The target is the putative pterin-4-alpha-carbinolamine dehydratase of a Nitriliruptorales bacterium.

Target sequence: MTDELNPDALHKALNELNGWSGTKDGIHKTYRFTDADLARAFVDRVSTLADQMNHHPDVSVDGGTVELLLVTHSAGGVTQKDLDLATRIDTGEAHGDANPDNPAAGRGDA

Starting antibody Fv, with heavy (HC) and light (LC) chains each numbered sequentially: VH: EVQLVESGGGLVRPGRSLRLSCTVSGFGFRYFFPSWVRQAPGKGLEWISFITSKPNGGTKEYAASVKGRFTISRDDSKNIAYLQMNSLKTEDTAVYYCTRRKKSLLRRSLKYIMDVWGQGTTVTVSS VL: DIQMTQSPSSLSASVGDRVTITCRTSQDIGYGLAWYQQKPGKAPKLLIFDADTLQTGVPSRFSGSGSGTVFTLTISSLQPEDFAAYYCQQIVTVRATFGQGTRLEIK

Co-folded model of the target and the binder:
Amino acid sequence: MTDELNPDALHKALNELNGWSGTKDGIHKTYRFTDADLARAFVDRVSTLADQMNHHPDVSVDGGTVELLLVTHSAGGVTQKDLDLATRIDTGEAHGDANPDNPAAGRGDA
Amino acid sequence: EVQLVESGGGLVRPGRSLRLSCTVSGFGFRYFFPSWVRQAPGKGLEWISFITSKPNGGTKEYAASVKGRFTISRDDSKNIAYLQMNSLKTEDTAVYYCTRRKKSLLRRSLKYIMDVWGQGTTVTVSS
Amino acid sequence: DIQMTQSPSSLSASVGDRVTITCRTSQDIGYGLAWYQQKPGKAPKLLIFDADTLQTGVPSRFSGSGSGTVFTLTISSLQPEDFAAYYCQQIVTVRATFGQGTRLEIK
Repeated sequence: MTDELNPDALHKALNELNGWSGTKDGIHKTYRFTDADLARAFVDRVSTLADQMNHHPDVSVDGGTVELLLVTHSAGGVTQKDLDLATRIDTGEAHGDANPDNPAAGRGDA
Repeated sequence: EVQLVESGGGLVRPGRSLRLSCTVSGFGFRYFFPSWVRQAPGKGLEWISFITSKPNGGTKEYAASVKGRFTISRDDSKNIAYLQMNSLKTEDTAVYYCTRRKKSLLRRSLKYIMDVWGQGTTVTVSS
Repeated sequence: DIQMTQSPSSLSASVGDRVTITCRTSQDIGYGLAWYQQKPGKAPKLLIFDADTLQTGVPSRFSGSGSGTVFTLTISSLQPEDFAAYYCQQIVTVRATFGQGTRLEIK
């Protein structure tokens, strides 16, 4: 409860994120890739980021389509950890390898 | 695409054991919630077990009809979910389906959808 | 566990008929209901989830409605391939429960 974002902070954060939507009970985004190899690479990168943060999304995969759902179950809702992970997924790490094509993040050159 | 293939069914006498496998093709098995649903001859569908992803704690749930006798498990390195069935009874005779339980946020609440199914494997428990 | 009761248990209909199948739940589940079609010898196939949302690839003659404790599946113009068993299932908890099924047969 105390780790949850208040409604105004969540609204502001969602407005600053590209393509994420939801409520205090969870935020989600769908990523559409032209082939399954690109979707696999994306899921692998998300998994690596999640392991580094010790904070994991719910991931659903169907062909080249990946849906991510972020919520902090121990806090009963969306927290700053969820927003931080969403941001890192969409921008990539500053000193790591560049994220390959990710069209659902607003940019992709596939 | 994601595909599920069950194996390990057969004819077995009451009191014996059998292990079913659900082999998942595609990627992302780490995040799947494999679930088992069975169907006795001429009867309806009965959910019997599921296991969450490892990031969700690997939590296992069982229907009362099989709790204590059946054990669900997963091997993420091989993309396989297992159902170990011990102390089998004639009423366990059924086609056993593996299915994926997709967790989605719909109309502001979490839903658990069985959106991908295998073709089933038949278990017959007969004396 | 949330109990699910379908009606009717079976019905006979002709190609072109409009049919409805009802699912009642033992407690309020909001919109958290799915419908499945199962043809003989085949695995169930998801038709509808969250009461009224068609799964990708499902023909538009299928529709779902309802909320709370009463839900319906409607087939607006029955086709030969629609003769099958139909099951409702609540999707609000991890401990899934299914209706007992409705067998739709050709008259």

All structures and changes in binding are computational predictions, and none is confirmed by measurement.

## Design 1: LC 33

With valine in place of LC Leu33, the binder is predicted to lose affinity relative to the reference, the best design so far (here, the starting Fv). This CDR-L1 leucine makes no stable contact with the target, and the variant has no reliable modelled pose, so contacts do not explain the loss.

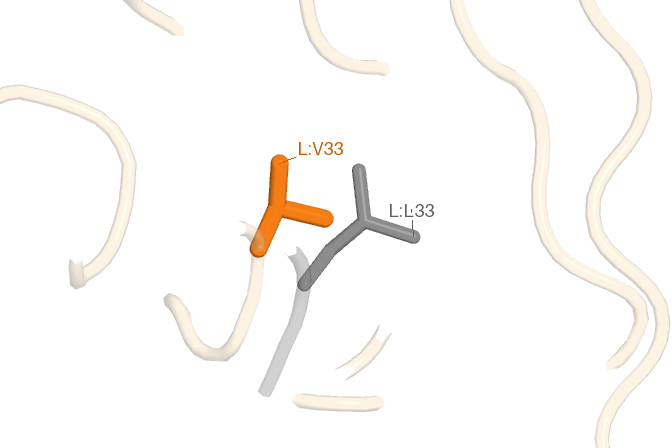
Valine in place of LC Leu33, with no target residue near enough to draw; close-ups show old side chains in gray, new ones in orange and target residues in blue. These views use one predicted model apiece and draw its polar contacts as dashes; the discussion ignores those that don't recur across predictions.

## Design 2: HC 108

Lysine in place of HC Arg108, in CDR-H3, has a neutral influence on predicted binding. Arginine rests against target Thr23, whereas lysine finds no lasting partner, which suggests that this side-chain contact contributes little. The reference is unchanged.

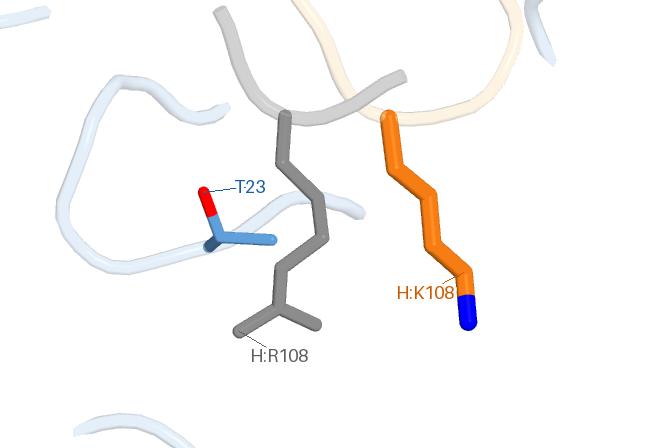
Lysine in place of HC Arg108, with target Thr23.

## Design 3: HC 31 and 100

Computationally, the binder carrying glycine in place of HC Tyr31 and threonine in place of HC Arg100 binds far less favorably than the reference. Tyr31, in CDR-H1, hydrogen-bonds to target Ser47 and lies against Val59, while Arg100, in CDR-H3, only grazes target Val61. The variant cannot be placed reliably and is dropped. Removing the tyrosine side chain is the likelier cause, although the effects are not separated.

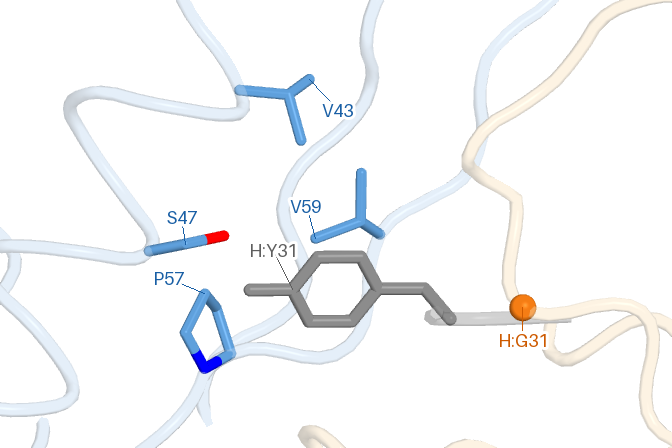
Glycine in place of HC Tyr31, with target Val43, Ser47, Pro57 and Val59.

## Design 4: HC 31

Phenylalanine in place of HC Tyr31 greatly weakens predicted binding. The ring remains and only the hydroxyl is removed, yet no dependable pose emerges. The hydrogen bond to target Ser47 therefore appears important, and tyrosine stays.

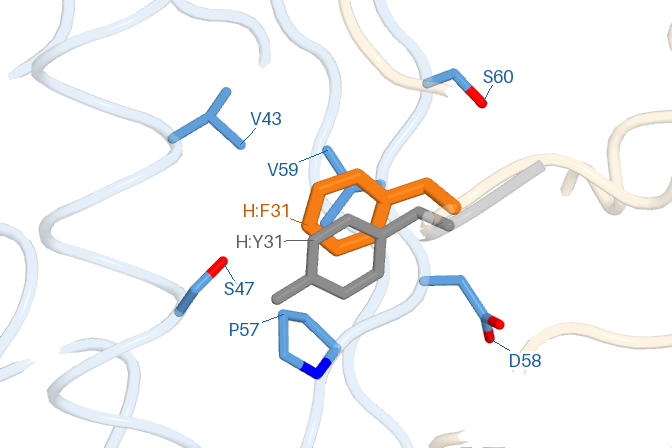
Phenylalanine in place of HC Tyr31, overlaid on the reference pose, with target Val43, Ser47 and Pro57 to Ser60.

## Design 5: HC 27 and 31

With alanine in place of HC Phe27 and asparagine in place of HC Tyr31, predicted affinity is sharply diminished. Phe27, in CDR-H1, covers a largely nonpolar target patch formed by Ala39, Arg40, Val43 and Val61. Alanine is probably too small to fill it, and asparagine, though polar, lacks tyrosine's reach and ring. The pose is uncertain, neither substitution can be blamed alone, and both are discarded.

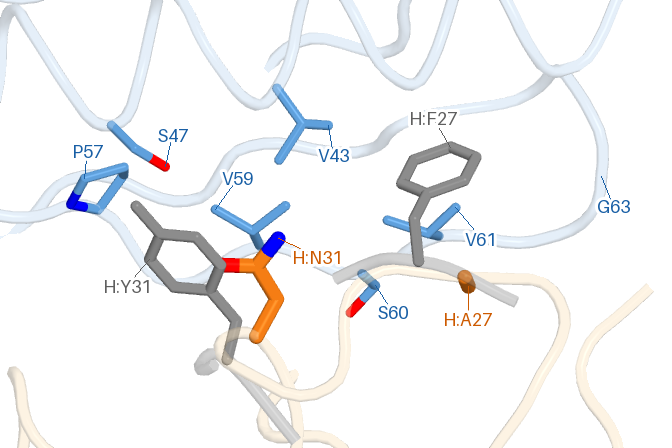
Alanine in place of HC Phe27 and asparagine in place of HC Tyr31, overlaid on the reference pose, with target Val43, Ser47, Val59 and Val61.

## Design 6: HC 27 and 103

With tryptophan in place of HC Phe27 and glycine in place of HC Lys103, the binder is expected to show a large loss in affinity. In the reference, Lys103 of CDR-H3 forms a salt bridge with target Asp58, hydrogen-bonds to His73 and touches Leu69. Glycine has no side chain to do this, and tryptophan may crowd the Phe27 patch. Without a trustworthy pose, either explanation remains possible. Neither substitution is kept.

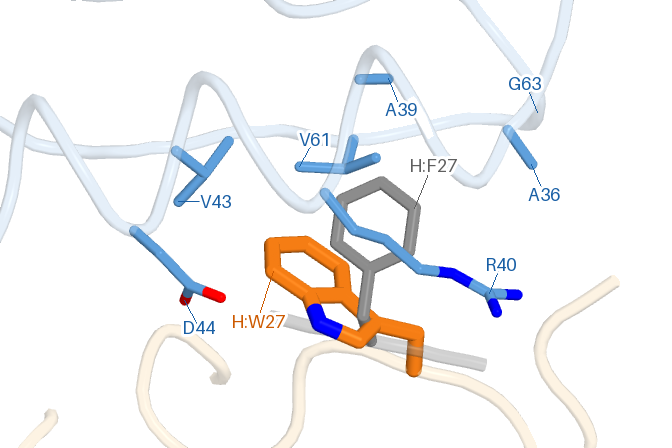
Tryptophan in place of HC Phe27, with target Ala39, Arg40, Val43 and Val61.

## Design 7: HC 33

Histidine in place of HC Phe33, in CDR-H1, favors binding in the prediction. Phenylalanine only brushes target Asp58, whereas histidine sits against it and forms a hydrogen bond. A ring that can donate a hydrogen bond plausibly suits this carboxylate better than a nonpolar one. HC Asn56 loses its own bond to Asp58, and HC Arg30 gains one to target Ser47. This design becomes the reference.

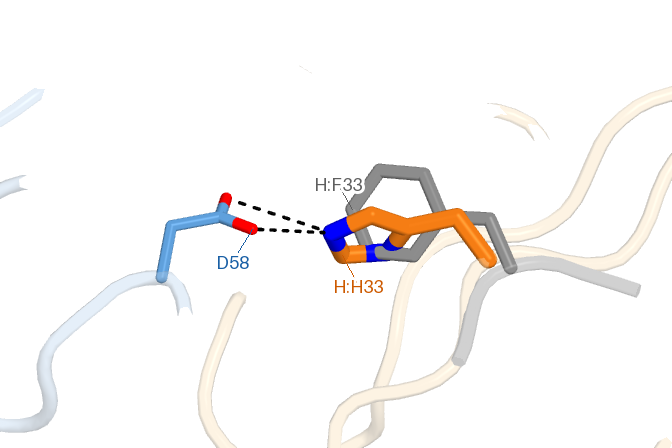
Histidine in place of HC Phe33, with target Asp58.

## Design 8: HC 30, 102 and 108

Computationally, the binder carrying asparagine in place of HC Arg30, arginine in place of HC Lys102 and glutamine in place of HC Arg108 compares very unfavorably with the reference. Arg30 pairs with target Asp51 and bonds to Ser47, Lys102 pairs with Glu67 and leans on Ser60, and Arg108 touches Thr23. Neutral asparagine cannot keep the Asp51 salt bridge, a plausible cause, but no reliable pose is available and the substitutions are confounded. All are dropped.

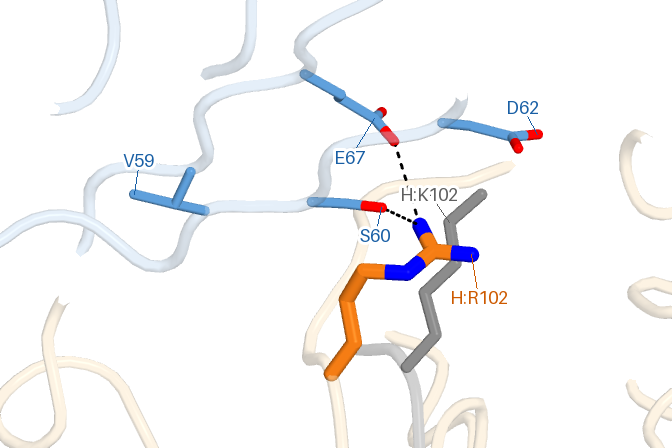
Arginine in place of HC Lys102, with target Val59, Ser60, Asp62 and Glu67.

## Design 9: HC 30, 55 and 100

Valine in place of HC Arg30, glutamate in place of HC Pro55 and alanine in place of HC Arg100 together greatly weaken predicted binding. In the reference, Pro55 of CDR-H2 rests on target His56, and Arg100 hydrogen-bonds to the Val61 backbone. The variant, whose pose is unresolved, gives up both arginines and adds an acid. That shift probably suits the acidic surface around target Asp51 and Asp58 poorly, and the reference stands.

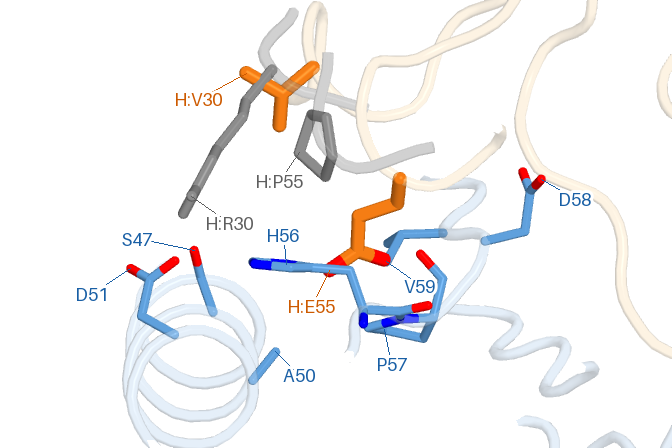
Glutamate in place of HC Pro55 and valine in place of HC Arg30, overlaid on the reference pose, with target Ser47, Asp51, His56 and Asp58.

## Design 10: HC 56 and 108

With lysine in place of HC Asn56 and glycine in place of HC Arg108, predicted affinity is improved over the reference. Asn56, in CDR-H2, only skims target His56, Pro57 and Asp58. The longer, positive lysine lies along His56 and Asp58, forms a salt bridge with Asp58, and hydrogen-bonds to the backbones of His56 and Val71. Gly108 engages target Thr23 through a backbone hydrogen bond.

These gains appear to outweigh the lost contacts of HC Phe27 with target Ala39, HC Arg30 with Ser47 and HC Arg100 with Val61. Both substitutions enter the reference, their separate contributions unknown.

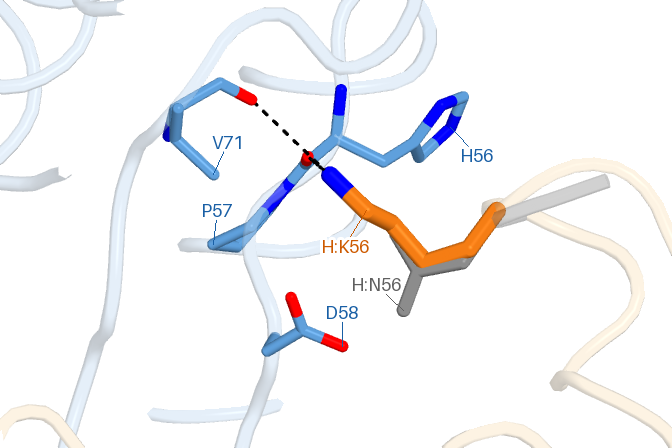
Lysine in place of HC Asn56, with target His56, Pro57, Asp58 and Val71.

## Design 11: HC 105

With isoleucine in place of HC Leu105, in CDR-H3, the binder is predicted to match the reference in affinity. Isoleucine keeps the contact with target His28 and adds Leu69, which HC Leu110 in turn releases. HC Ser104 gains a hydrogen bond to target Glu67. The changes seem to balance, and leucine is retained.

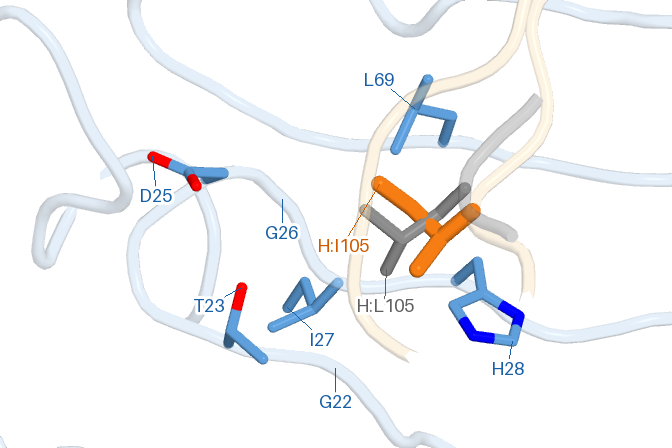
Isoleucine in place of HC Leu105, with target Gly26, His28 and Leu69.

## Design 12: HC 105

Threonine in place of HC Leu105 disfavors binding in the model. Smaller and more polar, it makes only glancing contact with target Gly26, His28 and Leu69. HC Gly108 loses its bond to target Thr23, and HC Leu110 leaves Leu69. Regained links from HC Arg100 to target Val61 and HC Lys102 to Glu67 apparently do not compensate. Since isoleucine is tolerated, the position seems to need nonpolar bulk, and leucine stays.

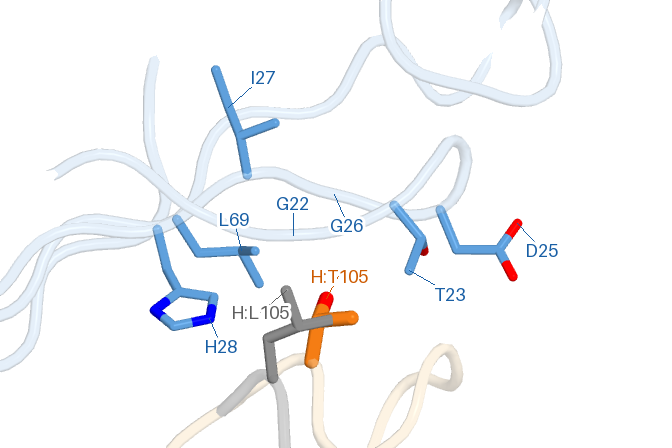
Threonine in place of HC Leu105, with target Gly26, His28 and Leu69.

## Design 13: HC 27 and 103

Computationally, the binder carrying aspartate in place of HC Phe27 and arginine in place of HC Lys103 binds less favorably than the reference. Aspartate still touches target Arg40 and forms a salt bridge with it, but abandons Val43 and Val61. Arginine reproduces lysine's contact and salt bridge with target Asp58. The lost nonpolar packing is thus the likelier cause, though it is not isolated. The pair is not carried forward.

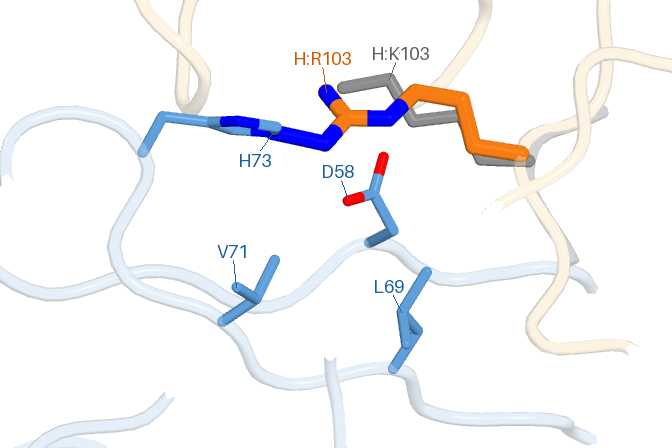
Arginine in place of HC Lys103, with target Asp58, Leu69, Val71 and His73.

## Design 14: HC 109 and 110

Arginine in place of HC Ser109, together with isoleucine in place of HC Leu110, improves predicted binding. At this part of CDR-H3, serine has no persistent partner, whereas arginine reaches Asp25 in a target loop and forms a salt bridge. Isoleucine preserves the contact with target Leu69, while HC Lys56 loses its bond to the Val71 backbone. The new charge pair may account for the gain, but it is not tested alone. Both substitutions join the reference.

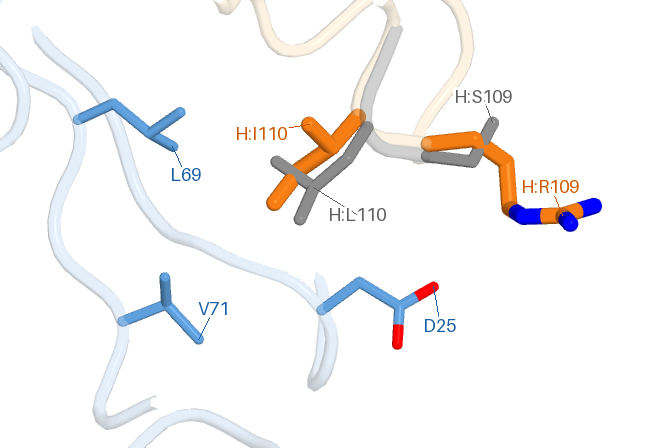
Arginine in place of HC Ser109 and isoleucine in place of HC Leu110, with target Asp25, Leu69 and Val71.

## Design 15: HC 32, 34 and 103

With leucine in place of both HC Phe32 and HC Pro34, and arginine in place of HC Lys103, predicted affinity is improved over the reference. Neither CDR-H1 position holds a steady contact with the target before or after, and arginine keeps the salt bridge to target Asp58. HC Ile110 now also reaches target Val71. These contacts explain little of the gain, which may reflect a change in loop shape. All three substitutions are carried forward.

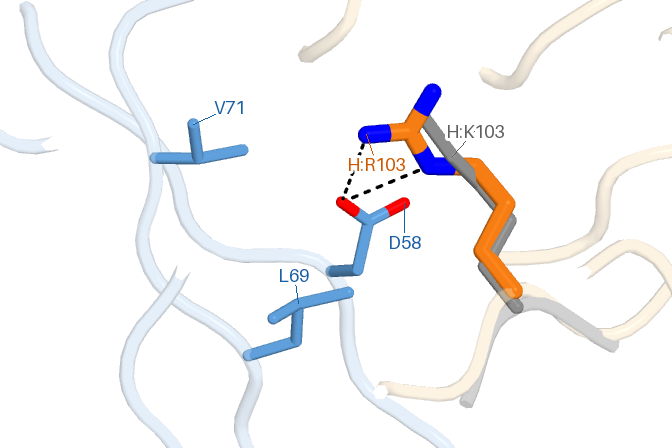
Arginine in place of HC Lys103, with target Asp58, Leu69 and Val71.

## Design 16: HC 30 and 100

With threonine in place of HC Arg30 and lysine in place of HC Arg100, the binder is expected to lose affinity. In the reference, Arg30 forms a salt bridge with target Asp51, and Arg100 now forms one with Asp62. Neither replacement holds a contact, even though lysine keeps the charge. A potentially repulsive approach of HC Asp115 to target Asp62 also disappears, but this apparently does not offset the lost bridges. Both arginines are retained.

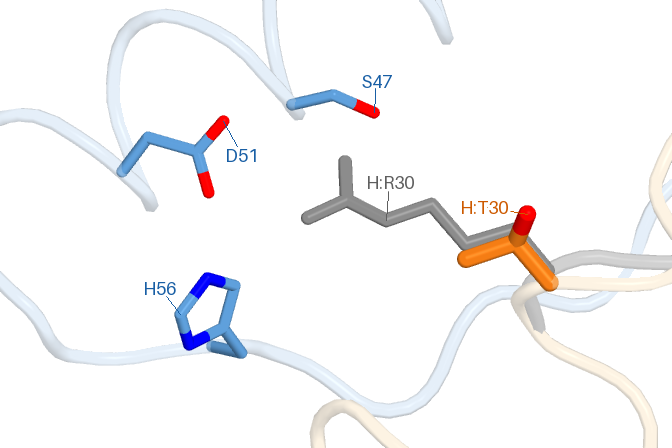
Threonine in place of HC Arg30, with target Ser47, Asp51 and His56.

## The resulting Fv

Design 15 is the best overall, with a confidently modelled interface and far better predicted binding than the starting Fv. It carries HC Leu32, His33, Leu34, Lys56, Arg103, Gly108, Arg109 and Ile110, and an unchanged LC.

Final sequence: VH: EVQLVESGGGLVRPGRSLRLSCTVSGFGFRYLHLSWVRQAPGKGLEWISFITSKPKGGTKEYAASVKGRFTISRDDSKNIAYLQMNSLKTEDTAVYYCTRRKRSLLRGRIKYIMDVWGQGTTVTVSS VL: DIQMTQSPSSLSASVGDRVTITCRTSQDIGYGLAWYQQKPGKAPKLLIFDADTLQTGVPSRFSGSGSGTVFTLTISSLQPEDFAAYYCQQIVTVRATFGQGTRLEIK

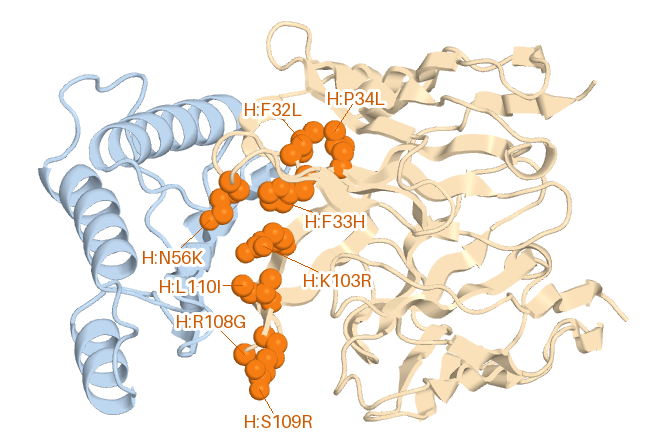
The final complex, with the target in pale blue, the binder in pale orange and side chains that differ from the start as orange spheres.

## What the predictions favor

The HC loops carry the interface, and the predictions favor positive side chains opposite the target's acids: Arg30 at Asp51, Arg100 at Asp62, Lys102 at Glu67 and Arg109 at Asp25. Target Asp58 is the focus, accepting a hydrogen bond from HC His33 and salt bridges from HC Lys56 and either lysine or arginine at HC 103.

Between the target's helix and strand, the models favor HC Phe27 against Val43 and Val61, and HC Tyr31 with its hydroxyl bonded to Ser47. On the target's strands, they favor leucine or isoleucine at HC 105, against His28, and at HC 110, against Leu69. HC 108 can do without a long side chain.

The clearest substitutions to avoid are phenylalanine at HC 31, threonine at HC 105 and valine at LC 33, each predicted to weaken binding on its own. Replacing HC Phe27, Arg30 or Arg100, removing the charge at HC 103, or adding an acid at HC 55 also appears unfavorable, although that evidence comes only from combined substitutions.